Substitutions in a minibinder against an Acidocella lipoprotein

The target is the ABC-type transport auxiliary lipoprotein component domain-containing protein from Acidocella.

Target sequence: MWRALFLLALLSLAGCAGKPTTYLALAPISPVQPHSAGGLPALAVGSVDIPPAIGRRQFTAATAAGTLHVSGKIEWAGPLGPMARIVLAQDLAARLPEAKVLMPGDPVPPNGAASVHVSMQEFMPDGAGSVALQADWFVTAPQAGGLLAQGRFSRALPCGKSPAAQAREMSGLLAHLADTIARGLLSRAGGSL

Starting binder: SKKVEKLHLFEGFVLVIFTDDSVEKIKLDGNEELREKIKELMKTEKDLDKLYKSIKDLKIEFQ

The predicted pose of the binder on its target:
């Protein structure tokens, strides 16, 4: 009898599901015109670092009051930093089709790969009708090489109010970051290398 | 005359960029306490060359 009551209690706890969570993802965005660029080394996105306060699984947005709103019902489909790293690699591959852009987990060639490093300061809705991305980015040469390119990226895109519309424009911000990095690499390769 | 131009903290390393475009990656080896102490140094020391030296010294202490 007590075993049956215990099992019923466990079943009751399992049956108390809350509202369904909506999961959002970032997606790559095709360029208007990919670059023709021979002579680049293999390229990998080595890191995309996002501040913990905004890089959590729960969808996070700035408010007009300058605070953070953390959603109870809307989450990223995976950790935001690793997802942004994969999507940025896909965006770079689309912009540099002749380069060997490695995805996370791909084996590194014997000669190594240039590595993209992104340090984000902001990557969320800004509380003013846009989504914003602020980041420093760096491309280091293979192995013990130096710096191939660097820059600061700061942009906002107008967006709809829904989290899905905001995530779509956040994907647009990553695409614009990829454009910026690709142009930085091509300018360095054409002039300085 | 090689001086530190920029210094950035990533999850697994500190990226150091020198004025001659050379680069050093100071690995943190998953040491979260070291990473947190480096964050504090970056808030208080604004001279990049002194900051670089302090980070190198701090890493030696954590070995």
């Amino acid at each position: 009898m007590w075993r049956a009551l215990f099992l019923l209690a466990l079943l009751s706890l399992a049956g108390c599901a809350g509202k369904p969570t909506t999961y959002l993802a970032l997606a790559p965005i095709s360029p208007v015109q990919p670059h023709s660029a021979g002579g680049l080394p293999a390229l990998a996105v080595g890191s995309v670092d996002i501040p913990p306060a905004i890089g959590r699984r729960q969808f996070t947005a700035a408010t007009a009051a300058g605070t953070l709103h953390v959603s109870g019902k809307i989450e990223w489909a995976g950790p935001l930093g690793p997802m942004a790293r994969i999507v940025l690699a896909q965006d770079l591959a689309a912009r540099l089709p002749e380069a060997k852009v490695l995805m996370p987990g791909d084996p590194v060639p014997p000669n190594g790969a240039a590595s993209v490093h992104v340090s984000m300061q902001e990557f969320m809705p800004d509380g003013a009708g846009s989504v914003a991305l602020q980041a420093d980015w760096f491309v280091t040469a293979p192995q013990a090489g130096g710096l191939l390119a660097q820059g600061r990226f700061s942009r906002a895109l107008p967006c709809g109010k829904s989290p899905a519309a905001q995530a779509r424009e956040m994907s647009g911000l990553l695409a614009h970051l990829a454009d910026t990095i690709a142009r930085g690499l091509l300018s360095r390769a054409g002039g300085s290398l | 005359s090689k001086k530190v131009e920029k210094l950035h903290l990533f999850e697994g390393f500190v990226l150091v960029i020198f004025t001659d475009d050379s680069v050093e990656k100071i690995k943190l080896d998953g040491n979260e306490e070291l990473r947190e102490k480096i964050k504090e140094l970056m808030k208080t020391e604004k001279d990049l060359d002194k900051l670089y030296k302090s980070i190198k010294d701090l890493k030696i202490e954590f070995q």

Every structure and binding outcome here is computed, and none comes from measurement.

1. What happens if binder Leu15, on strand 2, changes to Thr? Result: Predicted affinity is far lower. Leu15 rests against target Phe138, and with Thr the binder has no reliable placement. A shorter, more polar side chain probably covers that ring poorly. The starting design remains the template, the best design so far, on which each trial builds.

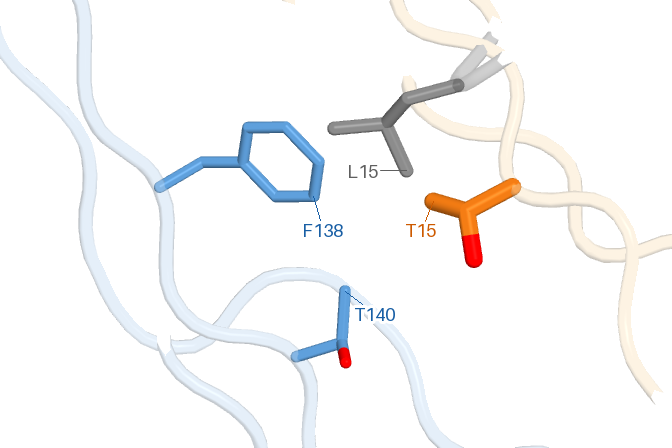
Binder Leu15 to Thr near target Phe138 and Thr140, with the old side chain gray, the new one orange and target residues blue. Here and below, any dashes link polar atoms that lie close in one sampled model; some don't hold up in repeat predictions, and the text doesn't count them.

2. What about Phe13 to Trp, also on binder strand 2? Result: The substitution is predicted to be neutral. Either ring lies against target His117, suggesting room for a larger aromatic. Neighbouring contacts are traded: binder His8, for example, gains a hydrogen bond to target Ser119, while binder Lys25 loses its packing against His117. The template keeps Phe13.

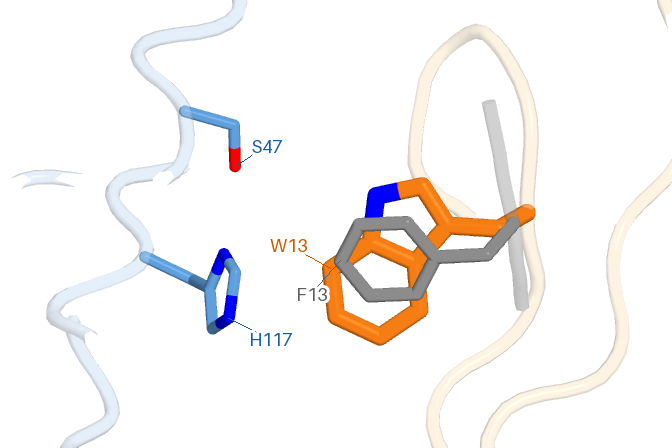
Binder Phe13 to Trp beside target Ser47 and His117.

3. How does Lys6 to Leu, on binder strand 1, fare? Result: It is inferior by the score and is dropped. Leu reaches target Phe138 but gives up the lysine's hydrogen bond to target Gln150. The added nonpolar contact apparently does not repay that loss.

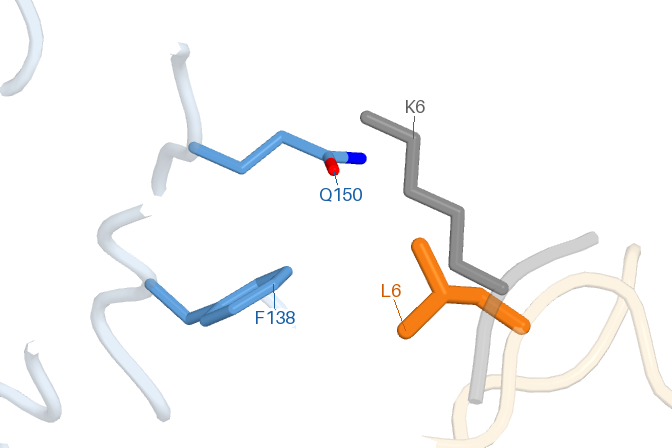
Binder Lys6 to Leu with target Phe138 and Gln150.

4. What follows from combining Lys6 to Glu, Phe10 to Tyr and Asp21 to Leu in the binder? Result: The predicted effect is strongly negative, and no convincing complex forms. In the template, Lys6 hydrogen-bonds to target Gln150, Phe10 nestles against the target strand bearing His117, and Asp21, on strand 3, makes a salt bridge with target Arg188. This trial cannot apportion the blame.

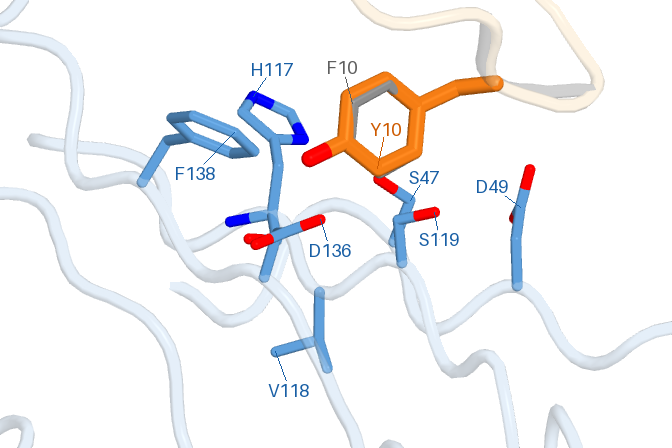
Binder Phe10 to Tyr, overlaid on the template's pose, near target Asp49, His117, Ser119 and Phe138.

5. What does Phe10 to Tyr, on binder strand 1, do alone? Result: It is predicted to be severely damaging. Phe10 fits among target Asp49, His117, Val118, Ser119 and Phe138, whereas the Tyr variant cannot be placed with confidence. The site may have no room for a hydroxyl, which could by itself account for the previous outcome.

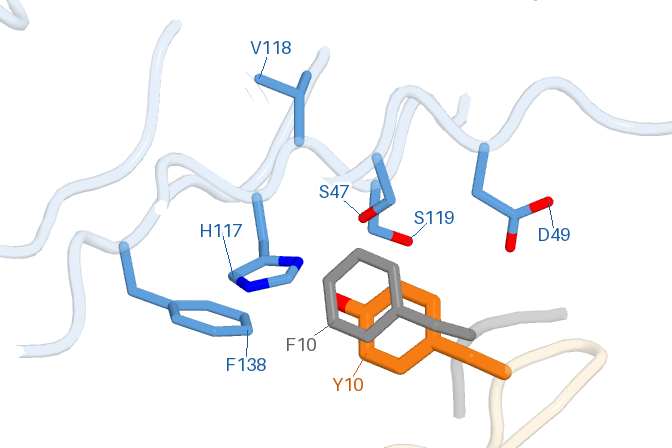
Binder Phe10 to Tyr among target Asp49, His117, Val118, Ser119 and Phe138.

6. Suppose the binder takes His8 to Glu, Glu11 to Tyr and Ile17 to Tyr? Result: Predicted affinity is much lower, with no dependable docking. His8, on strand 1, had contacted target Asp136 and Phe138, and Ile17, on strand 2, target Phe138 and Leu147. Loop residue Glu11 only grazed target Asp49. Glu8 may repel Asp136 and Tyr17 may crowd its site, but neither is tested alone.

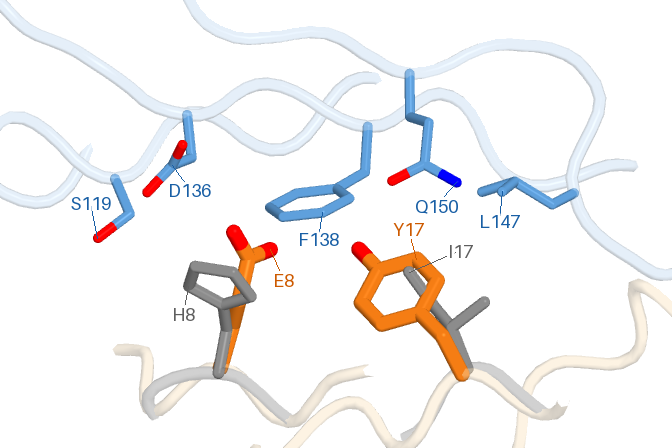
Binder Ile17 to Tyr and His8 to Glu, overlaid on the template's pose, near target Asp136, Phe138 and Leu147.

7. What if binder Phe10 changes to Ile? Result: The substitution is predicted to be highly deleterious. The ring's contacts around target His117 and Ser119 give way to an uncertain arrangement. Hydrophobicity alone seems insufficient, and since Tyr also fares badly, the site probably favors a plain, flat ring.

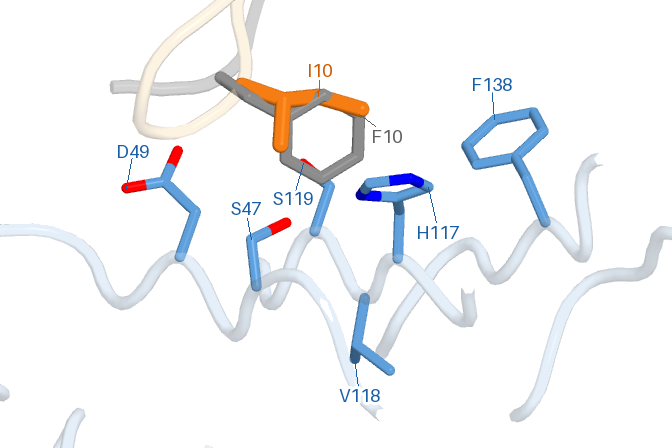
Binder Phe10 to Ile among target Asp49, His117, Ser119 and Phe138.

8. How do binder Phe13 to Thr, Ile17 to Leu and Ser22 to Ala act together? Result: The variant is far inferior by the score and lacks a settled position on the target. It removes the ring beside target His117 and reshapes the side chain against target Phe138 and Leu147. Ser22, on strand 3, merely brushed target Gly146, making it a less likely cause.

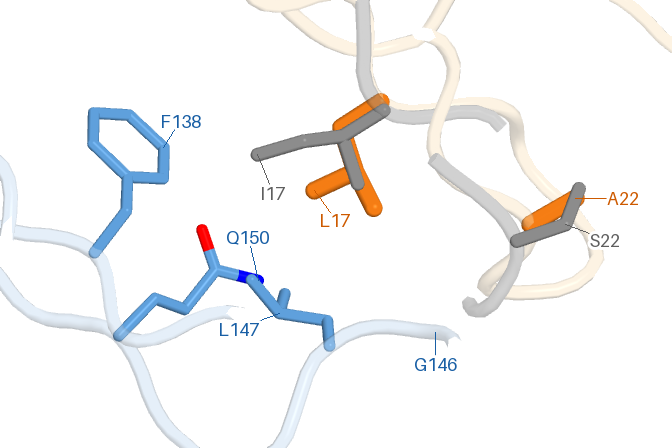
Binder Ile17 to Leu and Ser22 to Ala near target Phe138, Gly146 and Leu147.

9. And binder Ile17 to Leu by itself? Result: Predicted affinity is far lower. Ile packs against target Phe138 and Leu147, yet its isomer yields no trustworthy complex. Branching near the backbone, which generally suits strands, may matter here. This substitution alone could explain the preceding trial.

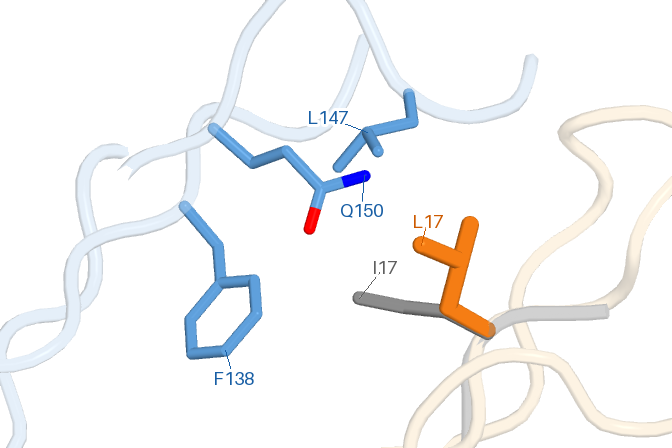
Binder Ile17 to Leu beside target Phe138, Leu147 and Gln150.

10. What comes of binder His8 to Tyr, Ile17 to Phe and Lys25 to Leu? Result: The set is predicted to be very damaging, leaving the binding mode unresolved. Lys25, on strand 3, had lain against target His117 and Thr140, making hydrogen bonds that a Leu side chain cannot supply. Two bulkier residues near target Phe138 may also clash, though the causes are not separated.

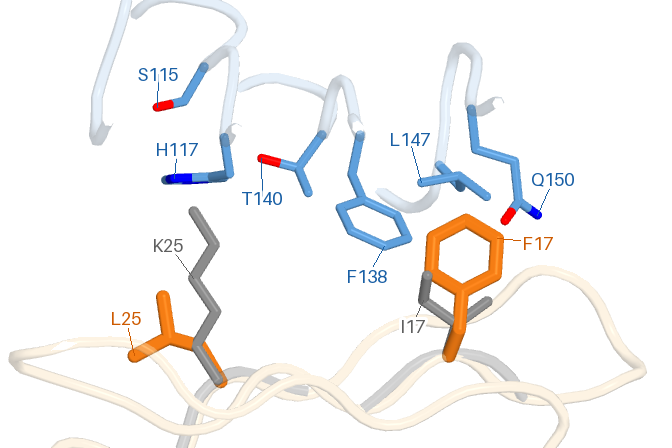
Binder Lys25 to Leu and Ile17 to Phe, overlaid on the template's pose, near target His117, Phe138, Thr140 and Leu147.

11. Where do binder Lys6 to Leu, Phe13 to Asn and Ile17 to Phe lead? Result: The predicted effect is sharply negative, without a reliable placement. Leu6 alone already costs the hydrogen bond to target Gln150. Losing the ring at target His117 or adding bulk at target Phe138 and Leu147 plausibly deepens the loss.

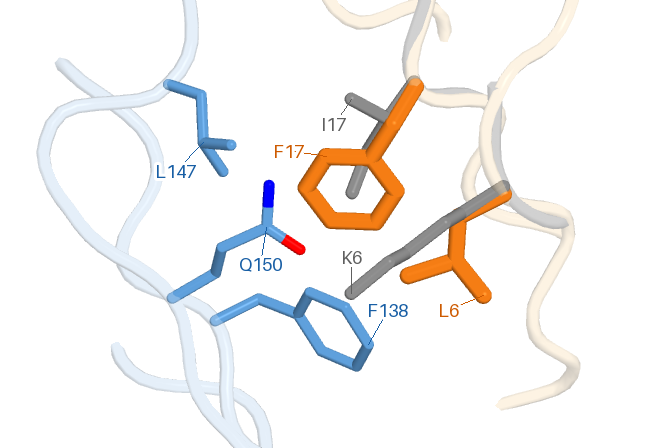
Binder Lys6 to Leu and Ile17 to Phe, overlaid on the template's pose, near target Phe138, Leu147 and Gln150.

12. What does enlarging binder Leu15 to Phe do? Result: It is predicted to be strongly deleterious. No credible arrangement replaces the leucine's contact with target Phe138. With both Thr and Phe disfavored, this position seems to need a medium-sized aliphatic side chain. The template is still the starting design.

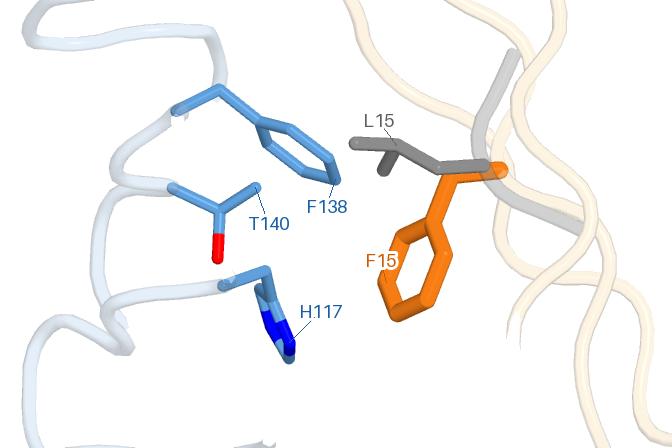
Binder Leu15 to Phe near target His117, Phe138 and Thr140.

13. How does the binder respond to Lys6 to His, Phe13 to Met and Asp21 to Asn? Result: Predicted affinity is higher, and this variant becomes the template. His6 keeps the hydrogen bond to target Gln150 and adds contact with target Phe138, while Met13 still meets target His117. Asn21 loses the salt bridge to target Arg188 but retains the backbone hydrogen bond with target Leu147 and now packs against it. Elsewhere, binder Leu15 gains contact with His117 and binder Phe10 loses it with Phe138. No single substitution can claim the gain.

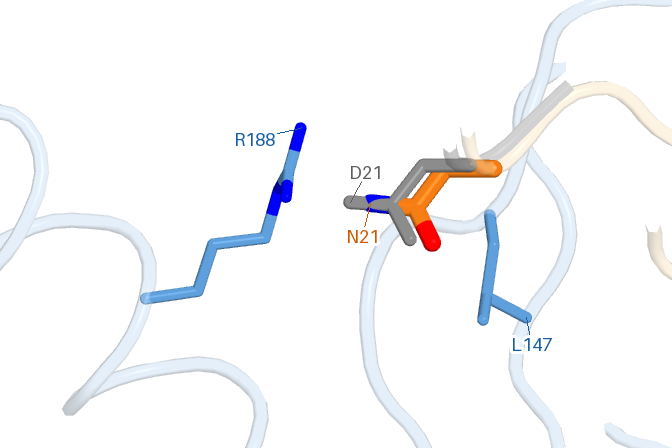
Binder Asp21 to Asn with target Leu147 and Arg188.

14. What is the effect of binder Glu5 to Lys, Met13 to Ile and Ser22 to Asn? Result: By the score, the variant is far inferior, so the template stands. Position 5, on strand 1, only skims target Gln150 either way, and Asn22 loses a faint contact with target Gly146. Ile13 scarcely reaches target His117, where Met packed. That is a plausible cause, though it is not isolated.

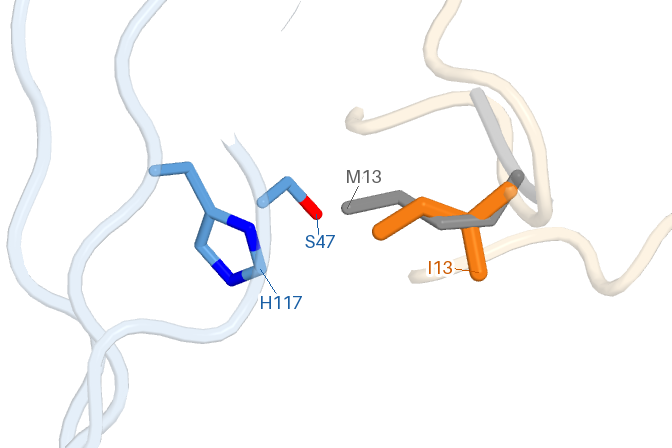
Binder Met13 to Ile beside target Ser47 and His117.

15. What about binder His8 to Lys, Glu11 to Gln and Met13 to Phe? Result: The combination is predicted to be advantageous, and all three enter the template. Lys8 keeps the histidine's contacts with target Asp136 and Phe138, loses that with target Ser119, and adds a salt bridge to Asp136. Phe13 meets target His117 as Met did, and neither residue at 11 holds a steady contact. The new charge pair is a likely but unproven explanation.

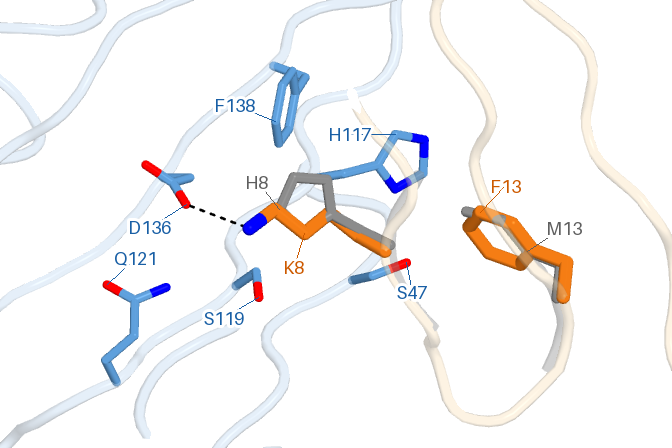
Binder His8 to Lys and Met13 to Phe near target His117, Ser119, Asp136 and Phe138.

16. What happens with binder Phe10 to Leu? Result: Predicted affinity is much lower, so Phe stays. In this template the ring touches target Ser47, Asp49, His117, Val118 and Ser119, and Leu leaves the docking uncertain. Like Tyr and Ile, it suggests a site that selects closely for shape.

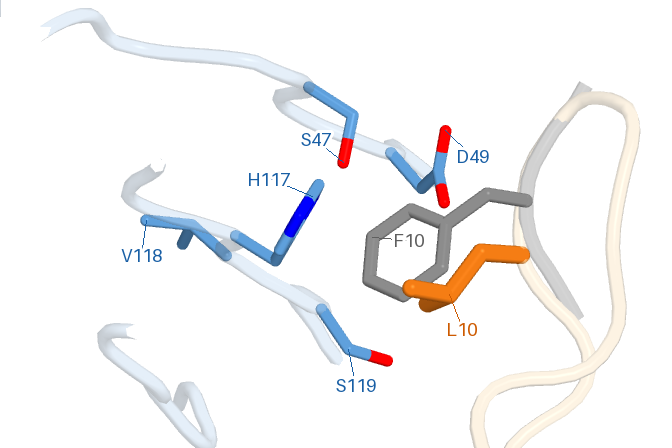
Binder Phe10 to Leu among target Ser47, Asp49, His117, Val118 and Ser119.

17. What does reverting binder His6 to Lys do? Result: It is predicted to be beneficial and joins the template. Both residues contact target Phe138 and hydrogen-bond to target Gln150, so local contacts do not explain the gain. Shifts elsewhere may: binder Gln11 gains a backbone hydrogen bond to target Asp49, and binder Asn21 adds a hydrogen bond to the backbone of target Leu147. Binder Phe10 trades target Ser47 for Phe138, while binder Leu15 leaves target His117.

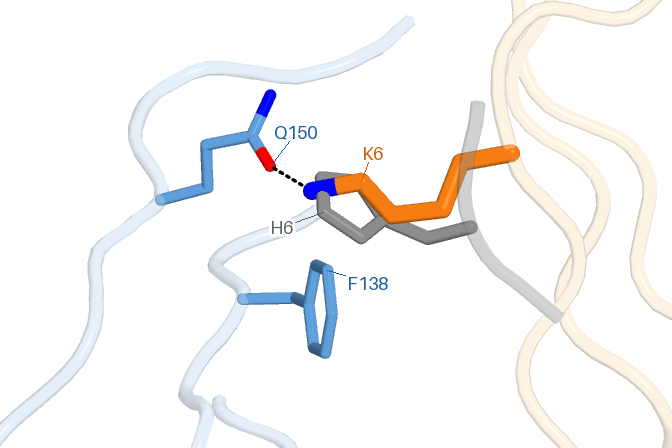
Binder His6 to Lys with target Phe138 and Gln150.

18. How do binder Lys6 to His, Phe13 to Met and Leu15 to Arg fare? Result: The predicted effect is heavily negative, with no well-defined complex, and the template is unchanged. His6 and Met13 previously preserved the contacts with target Gln150 and His117. Suspicion therefore falls on Arg15, which brings a charge to where Leu covered target Phe138, although it is not tested alone.

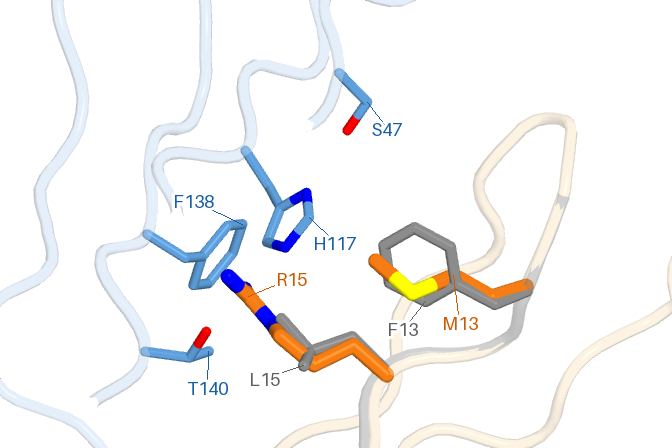
Binder Leu15 to Arg and Phe13 to Met, overlaid on the template's pose, near target His117, Phe138 and Thr140.

The best design overall comes from trial 17. It differs from the start by His8 to Lys, Glu11 to Gln and Asp21 to Asn, with far higher predicted affinity and a confidently modelled interface.

Final binder: SKKVEKLKLFQGFVLVIFTDNSVEKIKLDGNEELREKIKELMKTEKDLDKLYKSIKDLKIEFQ

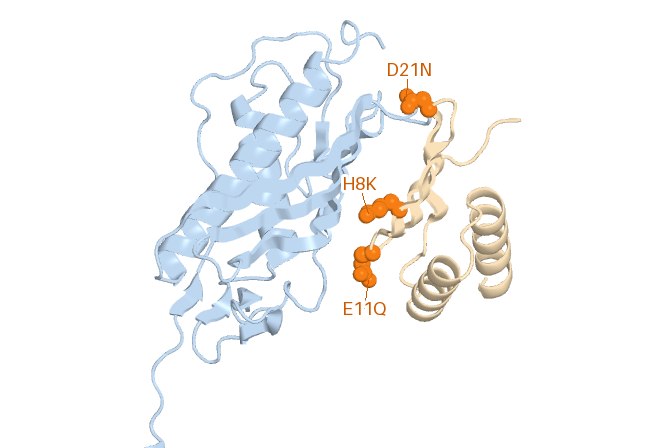
The whole final complex, with the target pale blue, the binder pale orange and side chains that differ from the start as orange spheres.

The predictions favor a three-stranded binder face with closely fitted nonpolar side chains over target His117, Phe138 and Leu147. That means binder Phe10, Leu15 and Ile17, with the untested Val23 alongside. Binder position 13 is more permissive, as Phe, Trp and Met all reach His117.

Around this core, the favored design pairs binder Lys6 with target Gln150, Lys8 with target Asp136, and Lys25 with target His117 and Thr140. Binder Gln11 and Asn21 make backbone hydrogen bonds to target Asp49 and Leu147 respectively, while the salt bridge to target Arg188 appears dispensable. The predictions argue against trading the hydrogen bond at binder position 6 for nonpolar contact, and above all against altering size, branching or polarity at positions 10, 15 and 17, however conservative the substitution looks.